The target is an ASCH domain-containing protein from the Parcubacteria group.

Target sequence: MKKKSRLNLNPNEMAFRKIYWPLLQQKKIFTVFRPDSRMCGEHKGYCEGQKVQARIIDKVGTDWAGIPPKFSGKFFKNIIIKKIEIRKIKQLVRRDFKGSTPDIYDKNLLIYHLGVVYNLSPEEINLESLVTKISFVYL

Starting binder sequence: SRFQRLKAQLAAMSLAEADAFFAANRGNSDVLGLAFTVLVRTEDEEKAKVFLDFMERRTPEDDAQ

All structures and changes in binding described here are predictions, not measurements.

## Candidate 1

Problem: Evaluate the effect of the binder swaps V40D+E56W on affinity for the target.

Solution: Predicted affinity decreases. In the starting design, V40 on helix 3 rests against target R17, and E56 on helix 4 against target P102. The candidate cannot be docked reliably, so its contacts are unknown. Losing a nonpolar side chain at 40 or adding bulk at 56 could be responsible. The starting design remains the incumbent, the best so far.

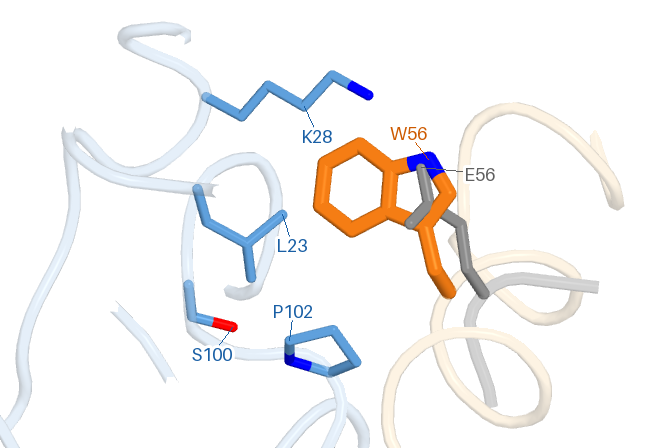
E56W near target L23, K28, S100 and P102, with the old side chain gray, the new one orange and target residues blue. The close-ups each come from a single predicted structure, whose polar contacts are dashed; the text goes by what most predictions agree on, which may be fewer bonds.

## Candidate 2

Problem: How does S29Y+L32Y+L52F alter the way the binder recognises the target?

Solution: Modelled recognition worsens. In the incumbent, S29 sits against target L109, which L32 only grazes, while L52 lies against target Y20 and D103. Each swap introduces an aromatic ring, so crowding is plausible, but no dependable placement emerges to show it.

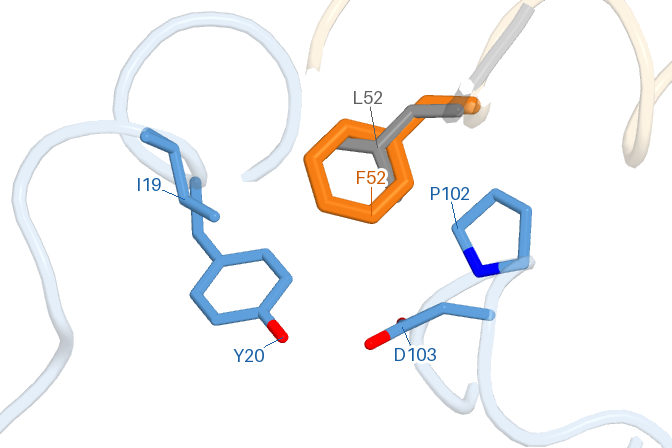
L52F with target I19, Y20, P102 and D103, the candidate superimposed on the incumbent's pose.

## Candidate 3

Problem: After F36W+A48R+F51Q, does the binder bind the target more or less avidly?

Solution: Much less avidly, the prediction suggests. The incumbent's F36 and A48 meet target I19, and F36 and F51 meet target D103. The candidate's position is uncertain. Putting a charge beside isoleucine, enlarging one ring and trading another for a polar amide could each disturb this largely nonpolar cluster.

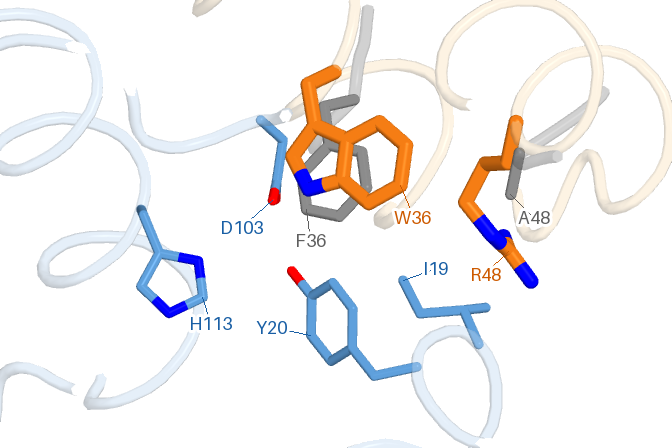
F36W and A48R with target I19, Y20, D103 and H113.

## Candidate 4

Problem: Is R41L+A48W+D63W worth synthesizing if the goal is tighter binding?

Solution: No, it is predicted to bind worse. Binder R41 and D63 originally just brush target V116 and R94, respectively, while A48 contacts target I19. Tryptophan may be too large for the space alanine occupies, though with simultaneous swaps and no trustworthy complex, that is conjecture.

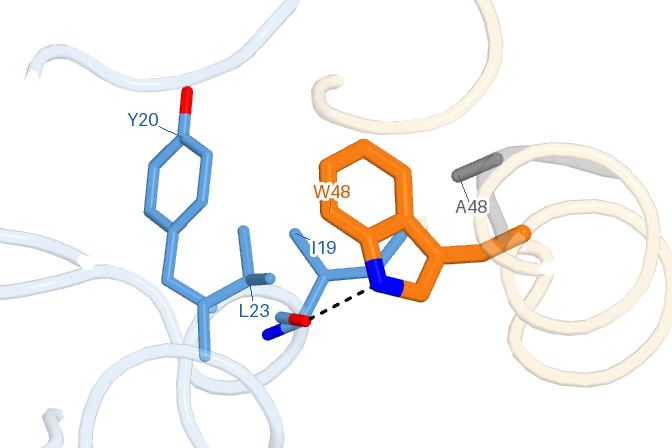
A48W beside target I19, Y20 and L23.

## Candidate 5

Problem: Is binding impaired by A48L+D53A?

Solution: Not at all; predicted binding is greatly enhanced. On helix 4, L48 contacts target I19 as alanine did, but offers more hydrocarbon surface. Position 53 has no consistent target contact before or after, though alanine may stabilise the helix.

Helix 3 also settles differently: binder F36 leaves target I19 for H113 and V116, and binder R41 now leans on target V116. Binder V40 loses target R17, and binder D62 loses its salt bridge to target R94. A better fit at 48 is the likeliest explanation, although neither swap is tested alone. Both carry forward in the new incumbent.

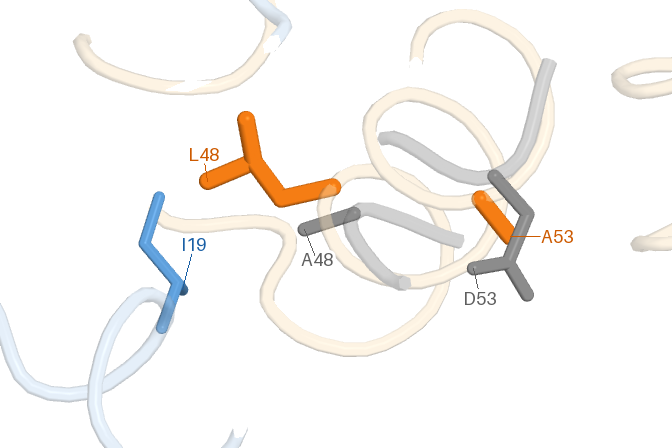
A48L and D53A, shown with target I19.

## Candidate 6

Problem: What happens to affinity when D30E+L34M+L48M is introduced into the binder?

Solution: Computed affinity falls sharply. Binder D30 hydrogen-bonds to target N108 in this incumbent, whereas the longer E30 bonds to target Y112. Position 34 only skims Y112 with either side chain. M48 retains little of leucine's contact with target I19, suggesting that a flexible, unbranched chain fills this spot poorly. The incumbent stands.

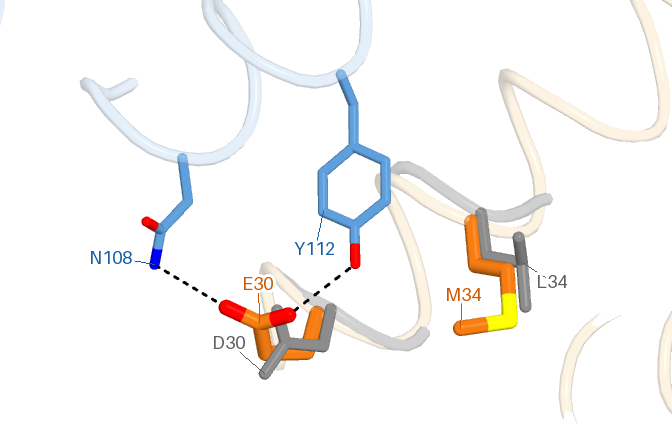
D30E and L34M with target N108 and Y112.

## Candidate 7

Problem: Evaluate the effect of R2Y+F36Y on the binder's affinity.

Solution: Affinity is predicted to decrease. On helix 1, Y2 loses arginine's faint contact with target Y112. Binder Y36 keeps phenylalanine's contacts with target D103, H113 and V116, and adds hydrogen bonds to target R17, Y20, D103 and H113. However, binder S29 no longer presses against target L109, nor binder L48 against target I19. Accommodating the hydroxyl may shift the binder at the expense of nonpolar contacts; extra hydrogen bonds do not guarantee a gain.

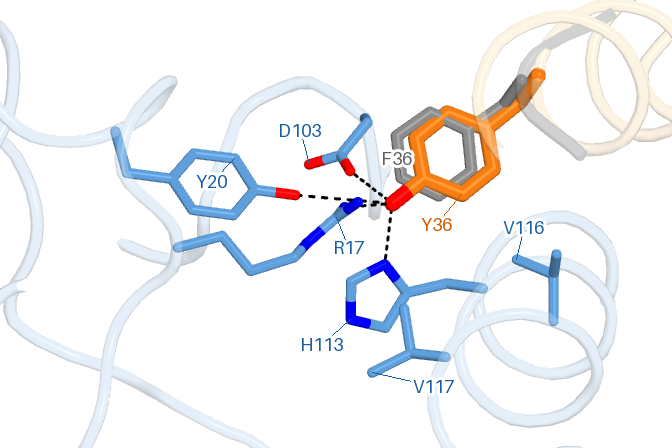
F36Y among target R17, Y20, D103, H113, V116 and V117.

## Candidate 8

Problem: How does E45K+L48V change recognition of the target?

Solution: Recognition is predicted to be far worse. The incumbent's E45 forms a salt bridge with target K18, and its L48 contacts target I19. Lysine at 45 would bring like charges together, while valine is shorter than leucine and less suited to a helix. Either could hurt, but the candidate's pose is too uncertain to say.

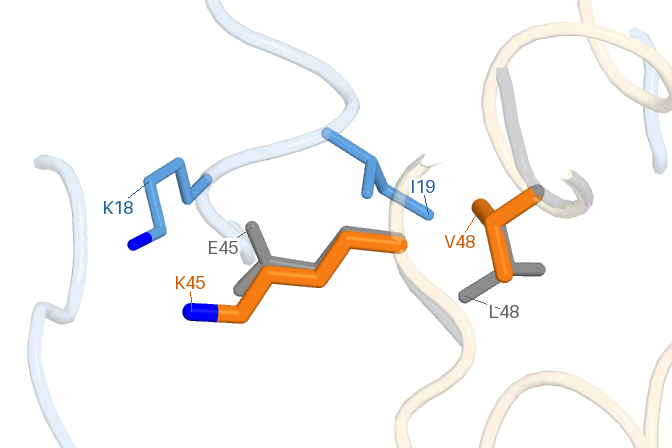
L48V and E45K with target K18 and I19, the candidate overlaid on the incumbent's pose.

## Candidate 9

Problem: With L52T+M55A+R58A, is the target bound more or less avidly?

Solution: Far less avidly, according to the model. Along helix 4, the incumbent's L52 touches target I19, Y20, P102 and D103; M55 touches P102 and D103; and R58 lies against target Y105. All the replacements are smaller, and no convincing complex results. They probably strip away much of the surface this helix presents to the target.

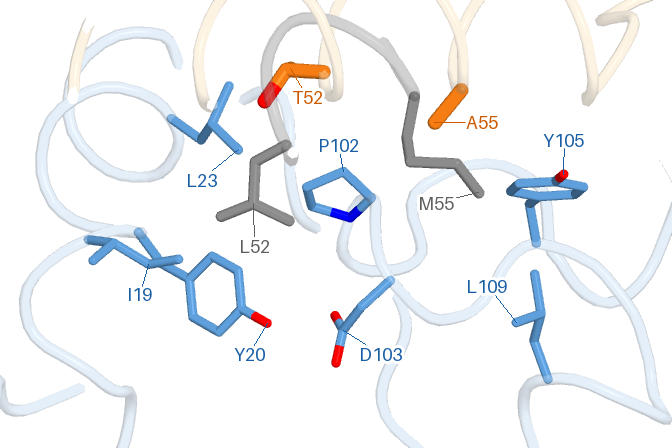
L52T and M55A with target I19, Y20, L23, P102, D103, Y105 and L109.

## Candidate 10

Problem: Does S29T+L48P merit synthesis as a tighter binder?

Solution: No, it is expected to bind much worse. The incumbent's S29 hydrogen-bonds to target D106 and nestles against target N108 and L109, while L48 meets target I19. Threonine keeps a hydroxyl but adds a branch. Proline lacks the backbone NH a helix needs and is the stronger suspect, though the candidate's contacts remain unresolved.

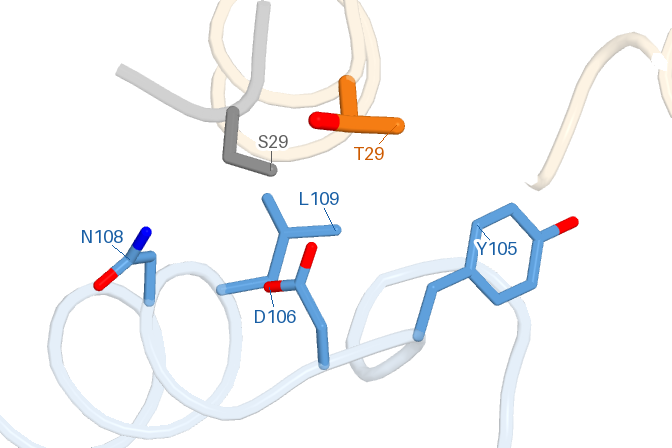
S29T near target Y105, D106, N108 and L109.

## Candidate 11

Problem: Does S14D+T59R+P60E impair binding?

Solution: No, it enhances predicted binding. Binder T59, on helix 4, hardly reaches target Y105. R59 lies against that ring and hydrogen-bonds to target S100 and to the backbone of target F97, S100 and I104. Arginine's length and guanidinium donors suit the carbonyl oxygens of this loop. Binder D62 also gains a hydrogen bond to Y105, while binder M55 loses contact with target D103.

Positions 14 and 60 have no lasting target contact either way. R59 is the most visible explanation, but removing proline from helix 4 may also help. All three swaps join the incumbent.

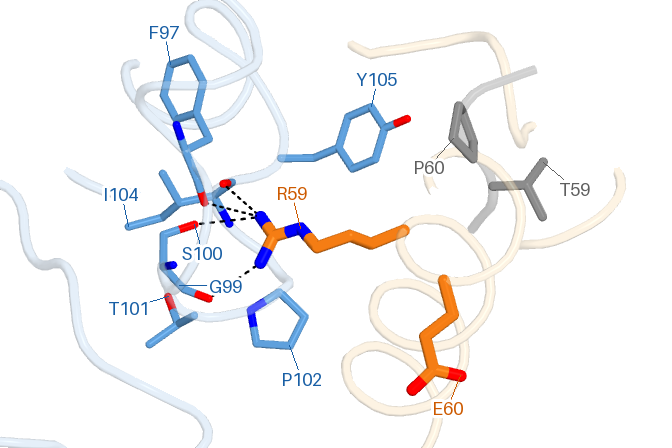
T59R and P60E with target F97, G99, S100, T101, P102, I104 and Y105, the previous binder superimposed on the new pose.

## Candidate 12

Problem: What happens to affinity once the binder carries L32V+G33I?

Solution: Predicted affinity falls steeply. V32 loses leucine's slight contact with target L109. Binder G33 sits lightly by target L109 and Y112, whereas I33 presses on Y112.

Binder M55 gains contacts with target D103 and L109, and binder R58 a hydrogen bond to target Y105. But the hydrogen bonds from binder S29 to target D106 and binder D30 to target Y112 disappear, as does binder F36's contact with D103. Isoleucine may wedge helix 3 away where glycine allowed a close approach. The incumbent stays.

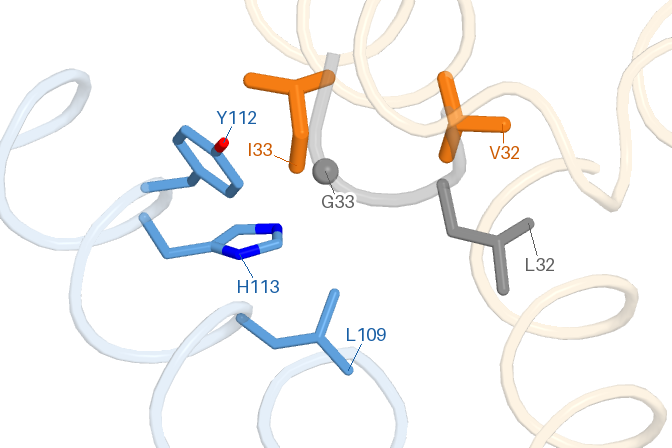
G33I and L32V with target L109, Y112 and H113.

## Candidate 13

Problem: Evaluate how D62E+D63N affects affinity for the target.

Solution: Modelled affinity decreases. Near the binder's C terminus, E62 keeps the hydrogen bond to target Y105 and also rests against it, but loses the backbone hydrogen bond with target R94. Neutral N63 gives up aspartate's salt bridge to R94, and binder M55 slips off Y105. Releasing R94 plausibly accounts for the decline.

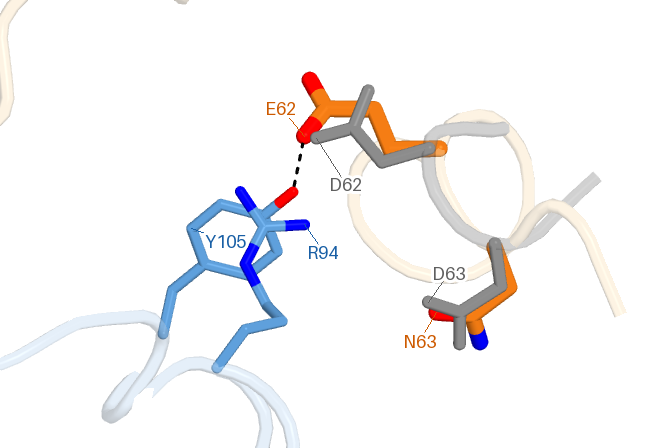
D62E and D63N with target R94 and Y105.

## Candidate 14

Problem: How does D30N+E45W+M55W affect the binder's recognition of the target?

Solution: Computed recognition deteriorates greatly. In the incumbent, D30 hydrogen-bonds to target Y112, E45 pairs with target K18, and M55 fits against target P102 and Y105. The swaps remove negative charges and put a rigid ring where a pliable chain was. Without a credible docked structure, the blame cannot be divided.

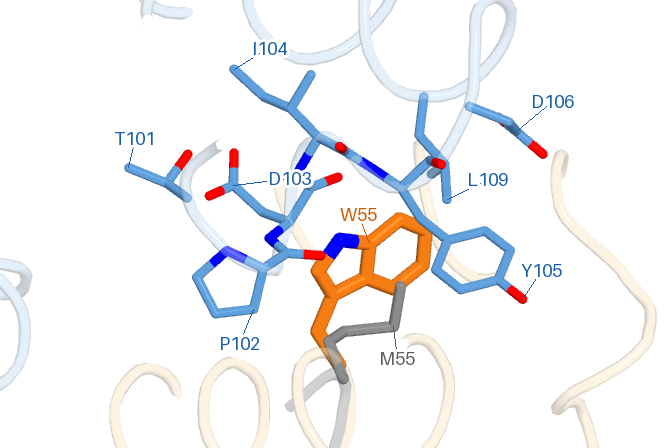
M55W with target T101, P102, D103, I104, Y105, D106 and L109, the candidate overlaid on the incumbent's pose.

## Candidate 15

Problem: After R41E+L48V, does the binder hold the target more or less avidly?

Solution: Much less avidly, in the prediction. Binder R41 lies along target V116 and hydrogen-bonds to target N119; E41 maintains neither interaction. V48 still touches target I19, but binder F36 loses target H113 and V116. Helix 3 appears to loosen, although valine's share of the loss cannot be separated out.

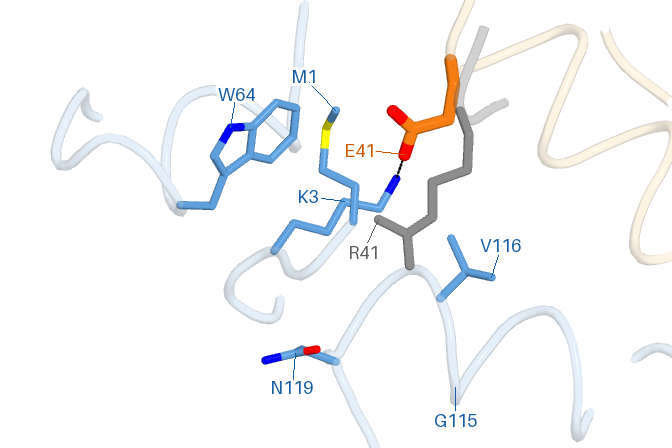
R41E with target M1, K3, W64, G115, V116 and N119.

## Candidate 16

Problem: Is F36I+R41L worth making in pursuit of tighter binding?

Solution: No, its predicted binding is far weaker. Binder F36 spans target D103, H113 and V116, whereas I36 only grazes D103. L41 keeps the contact with V116 but cannot supply arginine's hydrogen bond to target N119. Binder M55 regains D103, which evidently does not compensate. Both the ring's reach and arginine's polar tip may matter.

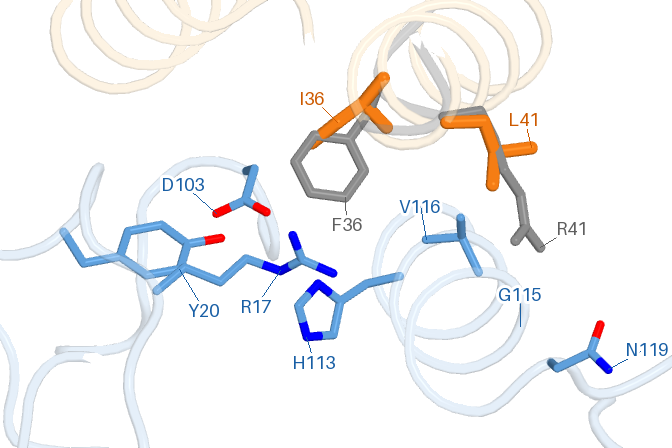
F36I and R41L with target R17, Y20, D103, H113, G115, V116 and N119.

## The final design

The best design is candidate 11, carrying S14D+A48L+D53A+T59R+P60E. It is predicted to bind far better than the starting design, with a confidently modelled interface.

Final binder sequence: SRFQRLKAQLAAMDLAEADAFFAANRGNSDVLGLAFTVLVRTEDEEKLKVFLAFMERRREEDDAQ

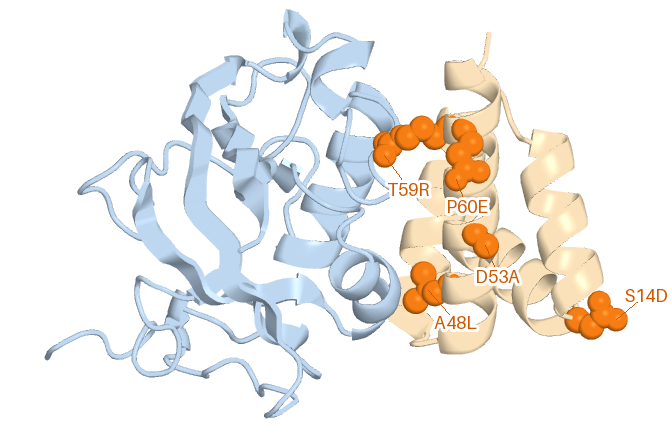
The final complex, with the target pale blue, the binder pale orange and side chains that differ from the start as orange spheres.

## What the target wants

Because the swaps come in groups, preferences at single positions are inferences. The predictions favor a nonpolar core on binder helices 3 and 4. On helix 4, leucines at 48 and 52 cover target I19, with L52 also reaching target Y20; F51 meets target D103; and flexible M55 meets target P102 and Y105. On helix 3, phenylalanine at 36 spans target D103, H113 and V116, while T37 and V40 rest against V116.

Around that core, they favor arginine at binder 59 for the target's F97–I104 loop and at 41 for target V116 and N119. Acidic binder residues at 45, 56 and 63 pair with target K18, K28 and R94, respectively. Short polar side chains at binder 29, 30 and 62 hydrogen-bond to target D106, Y112 and Y105.

The predictions discourage bulk at binder 33, shrinking 52, 55 and 58 together, removing or reversing the paired charges, and substituting F36 or L48. They also caution against gaining hydrogen bonds at the cost of the core's fit.